# Editing a helical minibinder against a malectin-like domain

The starting design was a helical minibinder of 72 residues, and it had no settled place on its target: the prediction could not position it with any confidence. That target was a malectin-like domain-containing protein from rosids, possibly a single domain of it. All structures and changes in binding described here were computed, and none was measured at the bench.

Target sequence: MKEKTEQESQDINIAKGSSSYAGFLALDEVSLTSINASLVPYYRGTQRIKLLHENVGLQLFCPCLRVRFGANGKFLDQGGWPRLSFVVDASPSLFEILNACDNAAKTIFEDCGSSSEWKPILGRNYYYINNPTVRLHIPTVVNDNIALYAVEIHQKDSSGTVQKLVFSKFDAAELGNLTRGGIFVDAFFSLDTYGYQKNASIRLVVKKLVIHSD

Starting binder sequence: EDEYFFFLKEEFFEEMRDIYQFGNLDKIDRVFTHVEKLKEEGEITEKQFEKLYSIAQAFKESGGKSVEYFFQ

A model of the two together, with the target as the first chain:
């Protein structure tokens, strides 16, 4: 009863986006031929490449990803907060989708006449060709001089009950412990593009995680 | 190459890239501190430390202009 009620509430919100938002596609809902990219205005007069699926911003849901290397905060982000990213194993379906995204974004990037080089997201992990991986990033935001890691965290216990973790503030150590190597997560993420000087690429930005308990 | 070191190296490059992209070159000294701490904590070998340290040094000396060297 309790497990079912909590799981249904959280699963409904996750799957349907009824309380926070919609537009996350499961991997089997993605049509490779519907992946496209467009150039849109961005902050401070810059532009970014937006990845689309059937003309809607592409966001993905991937269940049961195994964490290879957890977030550890050894280096800082742009705001001076511990940078949190972690590495997960990539399924063949995810690999195909990311390859299509790279191709679509690269085409737009090159059509803009940039002197910068497009760096494929998959090429960054070529050392693991027989066991491909991808990096997921947990961004920060600052509200009222309080920095927060911009991620919703839920935890699924061994019975399948899902509970949202609510703290006044997640710190890097807590998130590192929640995303340690060897665990499984369900991830909801967007695909953002960014660049500097001579390079541009896709970055996978986490919006929500469901942490599977041991 | 050590799989864990590859992960740390990518984190290192992301911080360097952000420092350059957002014009925060005065924050490069924190990168040196972090790399030194990784060595002190045994997270990286002496050879790996020397590699990251030299990359950060070259980045600082160039004023952040040669970011493509980070991918070596």
């Amino acid at each position: 009863m309790k497990e079912k009620t909590e799981q249904e509430s959280q699963d409904i919100n996750i799957a349907k986006g009824s309380s926070s938002y919609a537009g996350f596609l499961a991997l089997d809902e993605v049509s490779l031929t519907s992946i496209n990219a467009s150039l849109v205005p961005y902050y401070r007069g810059t532009q970014r490449i937006k990845l689309l699926h059937e003309n809607v911003g592409l966001q993905l849901f991937c269940p049961c990803l195994r964490v290879r290397f957890g977030a550890n905060g050894k280096f800082l982000d742009q705001g001076g907060w511990p940078r949190l990213s972690f590495v997960v194993d990539a399924s063949p379906s995810l690999f195909e989708i990311l390859n299509a995204c790279d191709n679509a974004a690269k085409t737009i990037f090159e059509d803009c006449g940039s002197s910068s080089e497009w760096k494929p997201i998959l090429g960054r992990n070529y050392y693991y060709i027989n066991n491909p991986t991808v990096r997921l990033h947990i961004p920060t935001v600052v509200n009222d001089n309080i920095a927060l890691y911009a991620v919703e965290i839920h935890q699924k216990d061994s019975s399948g009950t899902v509970q949202k973790l609510v703290f006044s503030k997640f710190d890097a150590a807590e998130l590192g412990n929640l995303t340690r190597g060897g665990i499984f997560v369900d991830a909801f993420f967007s695909l953002d593009t960014y660049g500097y000087q001579k390079n541009a690429s896709i970055r996978l930005v986490v919006k929500k995680l469901v942490i599977h308990s041991d | 190459e050590d799989e864990y070191f590859f992960f740390l190296k990518e984190e290192f490059f992301e911080e360097m890239r952000d420092i350059y992209q957002f014009g925060n070159l005065d924050k490069i000294d924190r990168v040196f501190t972090h790399v030194e701490k990784l060595k002190e904590e045994g997270e990286i070998t002496e050879k790996q430390f020397e590699k990251l340290y030299s990359i950060a040094q070259a980045f600082k000396e160039s004023g952040g202009k040669s970011v493509e060297y980070f991918f070596q």

Each variant was built on and compared with the template, meaning the best design up to that point. Edits always refer to binder residues.

## The binder's helical surfaces

F12V/E15R ranked worse than the starting design. On helix 1, it shrank an aromatic side chain and turned a negative charge positive. Neither design had a reliable placement, so there were no contacts to explain the drop.

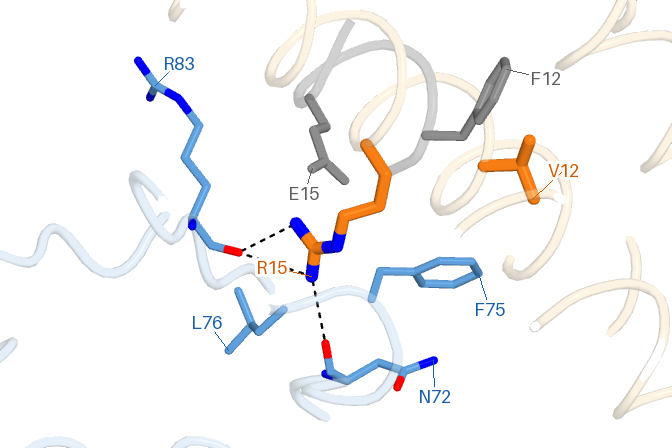
F12V/E15R near target N72, F75, L76 and R83, with old side chains in gray, new ones in orange and target residues in blue. In every panel, a dashed line is a polar contact in that particular model; the text goes by what most predictions agree on, which may be fewer bonds.

With E15I/R30I, the modelled interaction got weaker. A charged residue on helix 1 and another on helix 2 each became isoleucine. This added nonpolar surface of the kind interfaces often bury, but the binder still found no definite site.

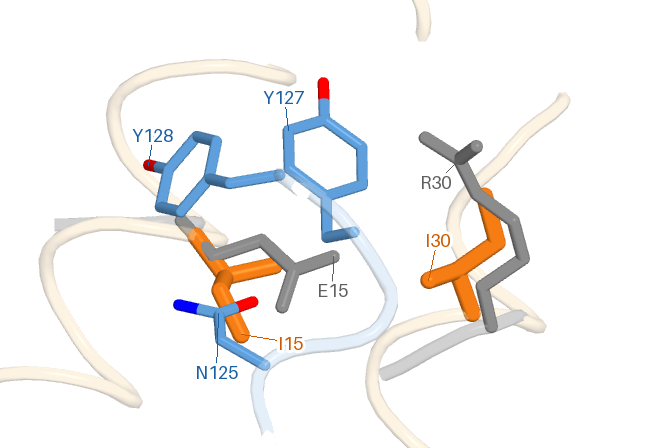
E15I/R30I beside target N125, Y127 and Y128, with the old binder laid onto the new pose.

L8T/V67A also ranked worse. Both edits removed hydrophobic bulk, from helices 1 and 4 respectively. The binder's position remained uncertain, leaving the cause open.

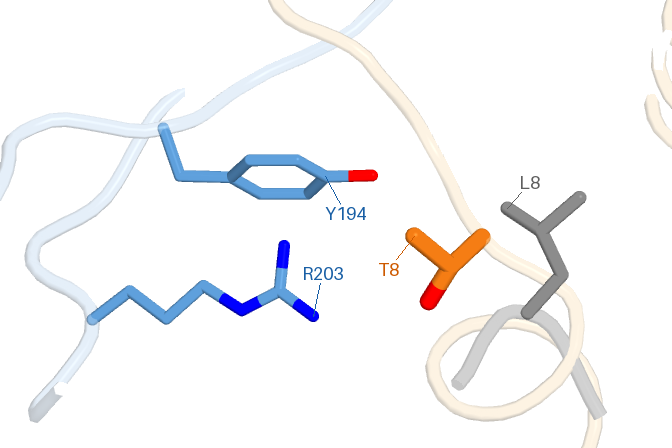
L8T near target Y194 and R203, with the old binder overlaid on the new pose.

D18M/Y20M weakened the modelled interaction. Flexible methionines replaced an acid and an aromatic residue on helix 1, and no trustworthy arrangement emerged from which to judge either edit.

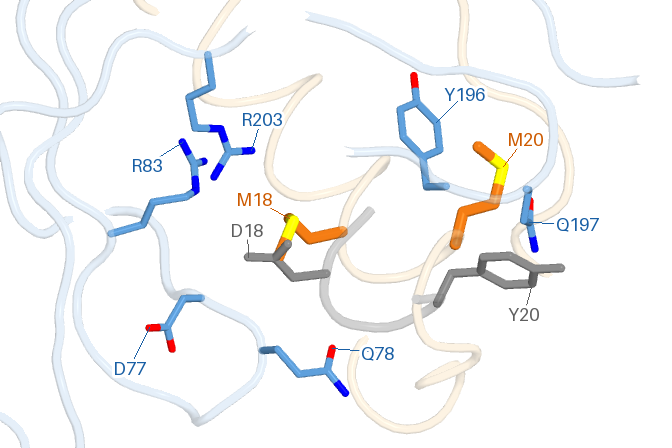
D18M/Y20M with target D77, Q78, R83, Y196, Q197 and R203.

For L38N/E43P, the ranking was again worse. A leucine on helix 2 became polar, and a loop glutamate became proline, which restricts the backbone. The complex stayed too uncertain to interpret.

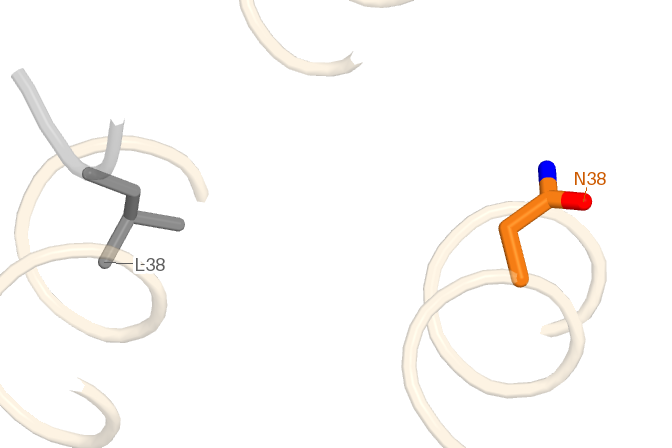
L38N, with the old binder laid onto the new pose and no target residue near enough to draw.

L8V/F12N ranked below the starting design as well. It reduced the hydrophobic side chains on neighbouring turns of helix 1, making one of them polar, and left the binder without a clear site.

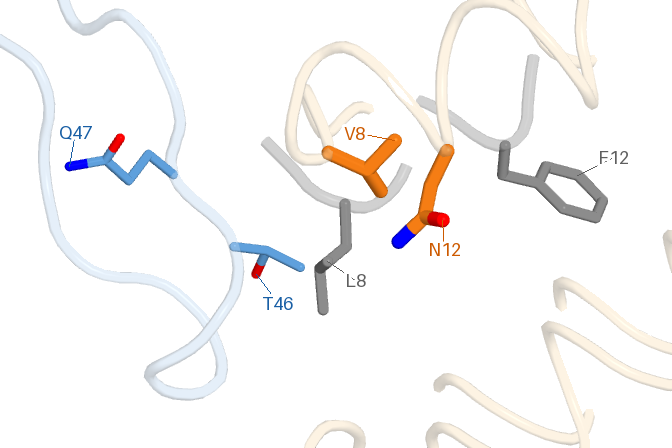
L8V/F12N near target T46 and Q47, with the old binder superimposed on the new pose.

E15V/V67I made the modelled interaction far stronger. The binder now took up a defined position, with V15 on helix 1 resting against target F75 and R83, while I67 on helix 4 made no consistent contact with the target. A small nonpolar side chain plausibly suited a phenyl ring and the hydrocarbon stretch of an arginine.

The credit belonged to the pair, however, since I67 might have helped through the binder's own fold. Nor did a nonpolar residue at position 15 guarantee a gain, as E15I/R30I had shown. This variant became the template.

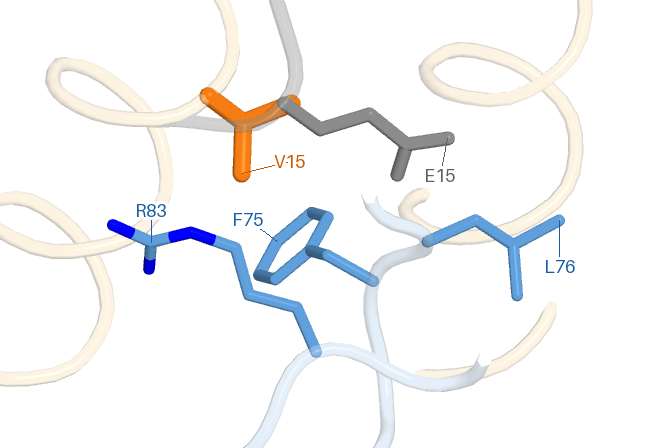
E15V with target F75, L76 and R83.

## Polar and aromatic contacts along helix 1

E3W/Q21R ranked far worse than the new template. Near the start of helix 1, binder E3 had formed a salt bridge with target R68 and lain against F69. Much farther along, binder Q21 had leaned on target N199 and hydrogen-bonded to its backbone.

After the edits, the binder could no longer be placed reliably. Tryptophan could not supply the charge for that salt bridge, and arginine added positive charge facing a site already rich in it. Either might have done the damage.

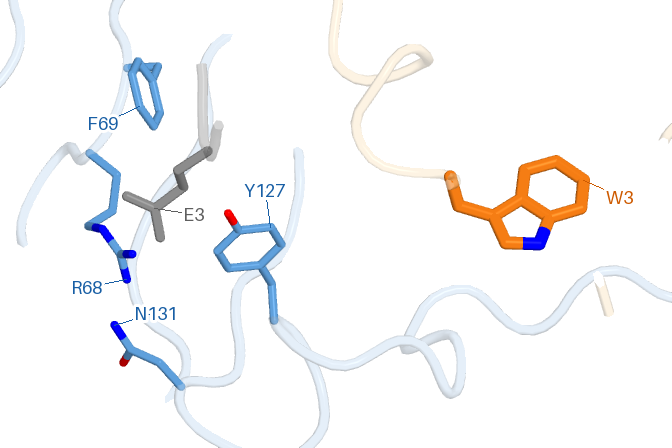
E3W with target R68, F69, Y127 and N131, the variant laid onto the earlier design's pose.

E3I/E14M left the modelled interaction far weaker, and the defined placement again disappeared. Binder E3 could no longer pair with target R68, and the second edit removed the carboxylate with which binder E14 had made a salt bridge to target R83 and a hydrogen bond to H137. This suggested that acids facing the target's arginines helped to locate helix 1, though the two edits could not be weighed separately.

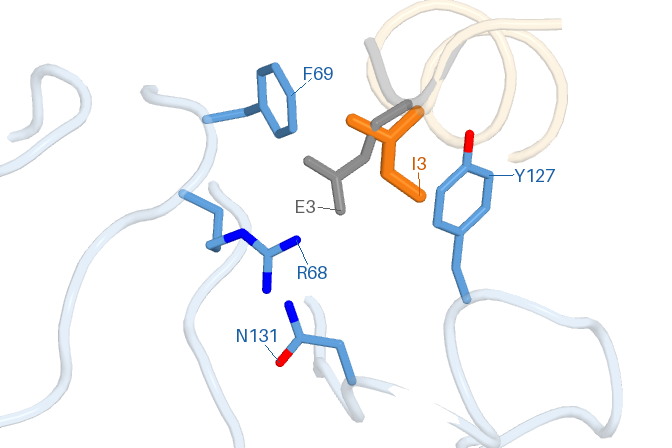
E3I with target R68, F69, Y127 and N131, the variant overlaid on the earlier design's pose.

Y20L ranked better. The binder's tyrosine had only grazed target K198, whereas the leucine settled against target Y196. Elsewhere, binder R17 gave up a hydrogen bond to target S201. The likely reading was that a compact hydrophobic side chain fitted this target loop better than a long ring, enough to outweigh the lost bond. Y20L was carried forward in the template.

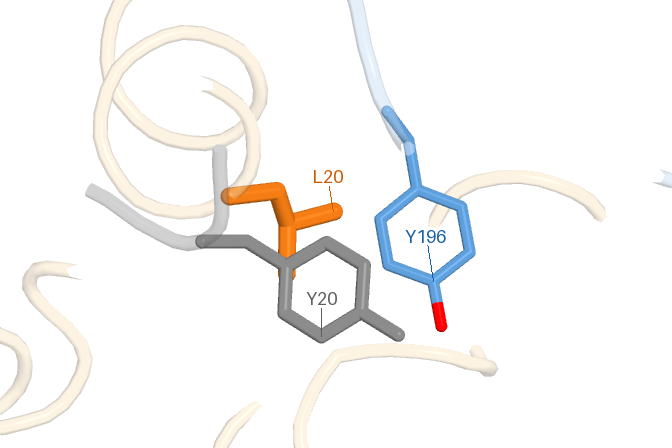
Y20L beside target Y196.

With F22H, the modelled interaction became far weaker. Binder F22 had lain against target Q78, and with histidine in its place the binder had no dependable position. Histidine kept a flat ring, but a smaller and more polar one, so the phenylalanine's size and hydrophobicity probably mattered. That modest contact did not fully explain so large a loss, and the ring may also have supported the binder's fold.

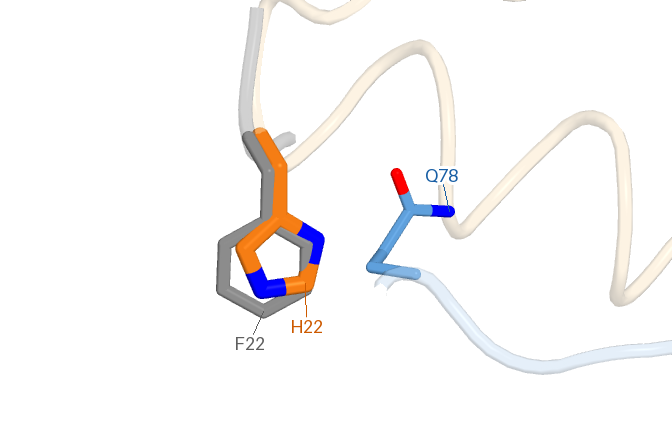
F22H beside target Q78, with the variant laid onto the earlier design's pose.

## Around the target's F75 loop and arginines

E14D/H34A strengthened the modelled interaction. Binder E14 had formed salt bridges with target R83 and R203, while the shorter D14 kept the bridge to R83 and nestled against that residue. On helix 2, binder H34 had touched target F75 and L76 and hydrogen-bonded to the L76 backbone, whereas A34 retained only the F75 contact. Binder E11 also lost its salt bridge to target R83.

The ranking therefore rose even as polar contacts fell away, which the contacts alone did not explain. Smaller side chains may have let the helices sit more comfortably, but neither edit was tested alone. Both joined the template.

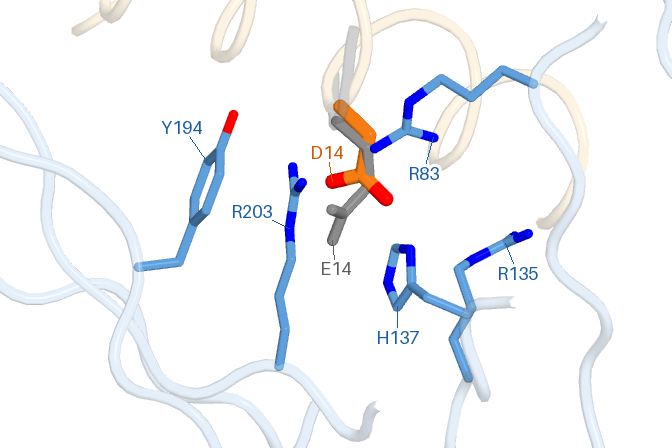
E14D with target R83, R135, H137, Y194 and R203.

F12A/L38F ranked far worse. Binder F12 on helix 1 and L38 on helix 2 had both pressed against target F75, with L38 also reaching K74. Once the first was cut back and the second enlarged, the prediction lost its hold on the binder's position. A ring added on one helix apparently could not replace a ring removed from the other, though this variant alone could not assign the blame.

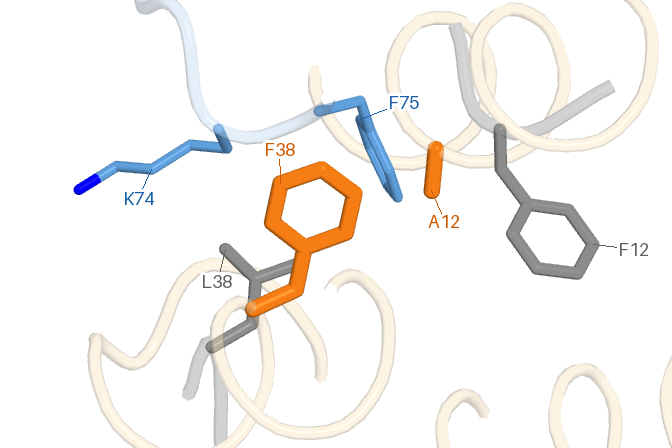
F12A/L38F with target K74 and F75, the variant superimposed on the earlier design's pose.

R17V made the modelled interaction weaker. Binder R17 had rested on target N199 while sitting close to the like charge of target R203, so removing it could have been expected to relieve repulsion. The valine touched target Y194 instead.

Other contacts shifted too. Binder E3 gained contact with target F69, binder E11 recovered its salt bridge to target R83, and binder K27 hydrogen-bonded to the backbone of target Q78, while binder F7 came away from target R68. These exchanges gave no clear reason for the drop. Arginine's reach toward the target loop may have been worth its electrostatic cost, or valine may have suited the helix less well at this spot.

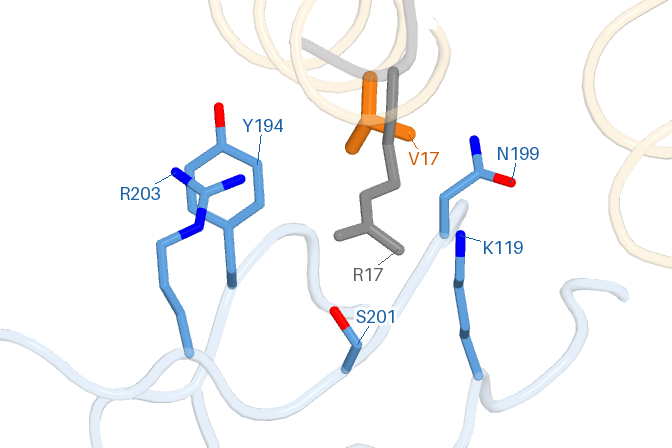
R17V with target K119, Y194, N199, S201 and R203.

F12A/F70Y ranked far worse, with no reliable placement. Binder F12 again lost the ring that had met target F75, while binder F70, on helix 4, had made no lasting contact with the target. Two large losses now shared F12A, which pointed toward that aromatic contact, although the added hydroxyl at position 70 could also have disturbed the binder.

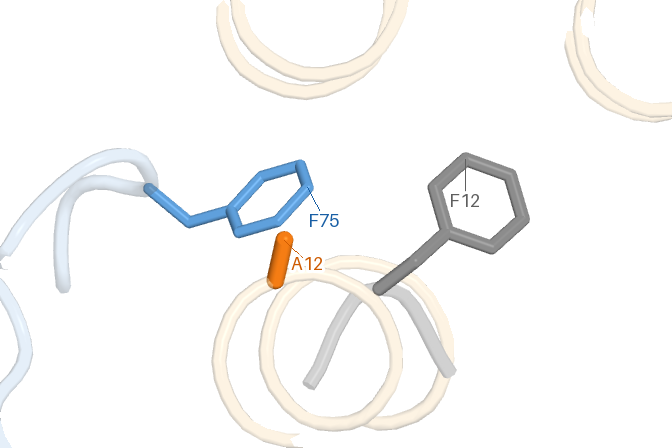
F12A beside target F75, with the variant laid onto the earlier design's pose.

L38F on its own left the modelled interaction essentially unchanged. The phenylalanine kept the leucine's contacts with target K74 and F75 and extended to N72, and binder A34, K37 and E41 gained packing against target K74. In exchange, binder L8 left target F75 and binder E11 lost its salt bridge to target R135.

The gains on helix 2 seemed to cancel the losses on helix 1, and the template kept its leucine. Since L38F alone was tolerated, the collapse of F12A/L38F could now be traced to adding F12A.

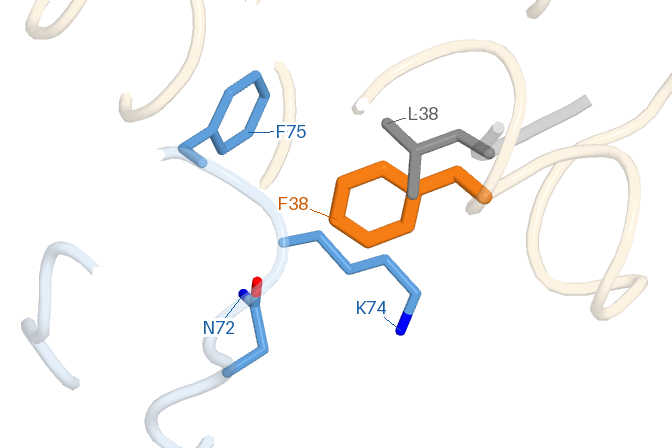
L38F with target N72, K74 and F75.

With F7L/R30F, the modelled interaction grew far weaker. Binder F7 had fitted among target R68, F69, V87 and T133, with a backbone hydrogen bond to R135. Binder R30 had lain along target L76 and hydrogen-bonded to the backbone of D77 and Q78.

The variant adopted a different pose, with L7 against target Y194 and F30 against target Y127. Leucine probably filled the original hollow less well, and phenylalanine had no side-chain donors to offer the loop's backbone. Their individual shares of the loss remained unknown.

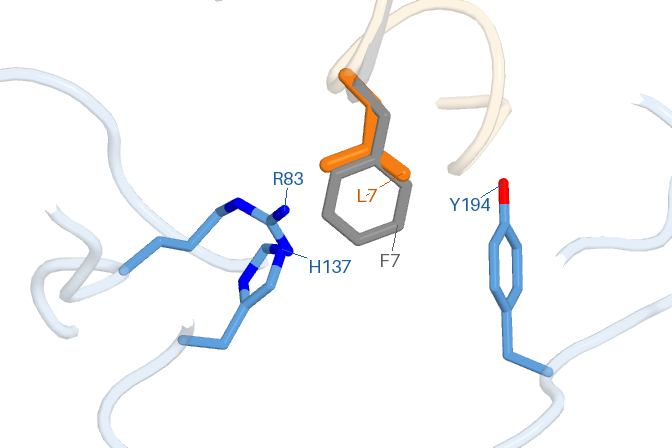
F7L with target R83, H137 and Y194, the old binder laid onto the new pose.

## The interface as a whole

The best design overall carried E14D/E15V/Y20L/H34A/V67I. It ranked far better than the start, and its interface was predicted with confidence.

Final binder sequence: EDEYFFFLKEEFFDVMRDILQFGNLDKIDRVFTAVEKLKEEGEITEKQFEKLYSIAQAFKESGGKSIEYFFQ

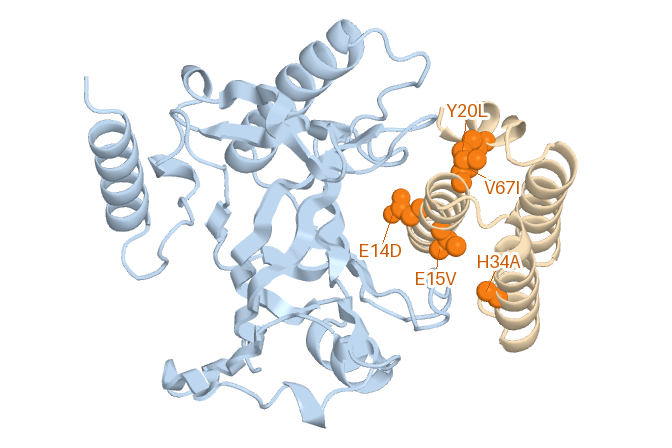
The whole final complex, with the target in pale blue, the binder in pale orange and the side chains that differ from the start as orange spheres.

Helix 1 carried most of the interface, and the predictions favored a hydrophobic centre around target F75, met by binder L8, F12 and V15 together with A34 and L38 from helix 2. Position 12 needed its bulk and did best as phenylalanine, while position 38 accepted leucine or phenylalanine. Valine at 15 and alanine at 34 were favored, each as part of a paired edit. Farther out, the preferred side chains were phenylalanine at 22 against target Q78, leucine at 20 beside the target's Y196–K198 loop (touching K198 in the final model) and, less certainly, phenylalanine at 7 among target R68, F69, V87 and T133.

Around this centre, the favored design answered the target's positive charges with acids. Binder E3 paired with target R68, binder E10 and E11 with target R135, binder D14 with target R83, binder D18 with target R83 and R203, and binder E41 and E43 with target K74. Binder R30 supplied hydrogen bonds to the backbone of the target's D77–Q78 loop, and binder Q21 lay along target Y194 to Y196. These assignments rested on modelled contacts and paired edits rather than on single changes.

The predictions argued against shrinking binder F12, making F22 more polar, shortening R17 to valine despite its like-charged neighbour, and trading the charged partners at 3, 14 and 30 for hydrophobic residues. They favored a snug fit around target F75 with a rim of complementary charge, and extra contacts alone did not ensure a better rank.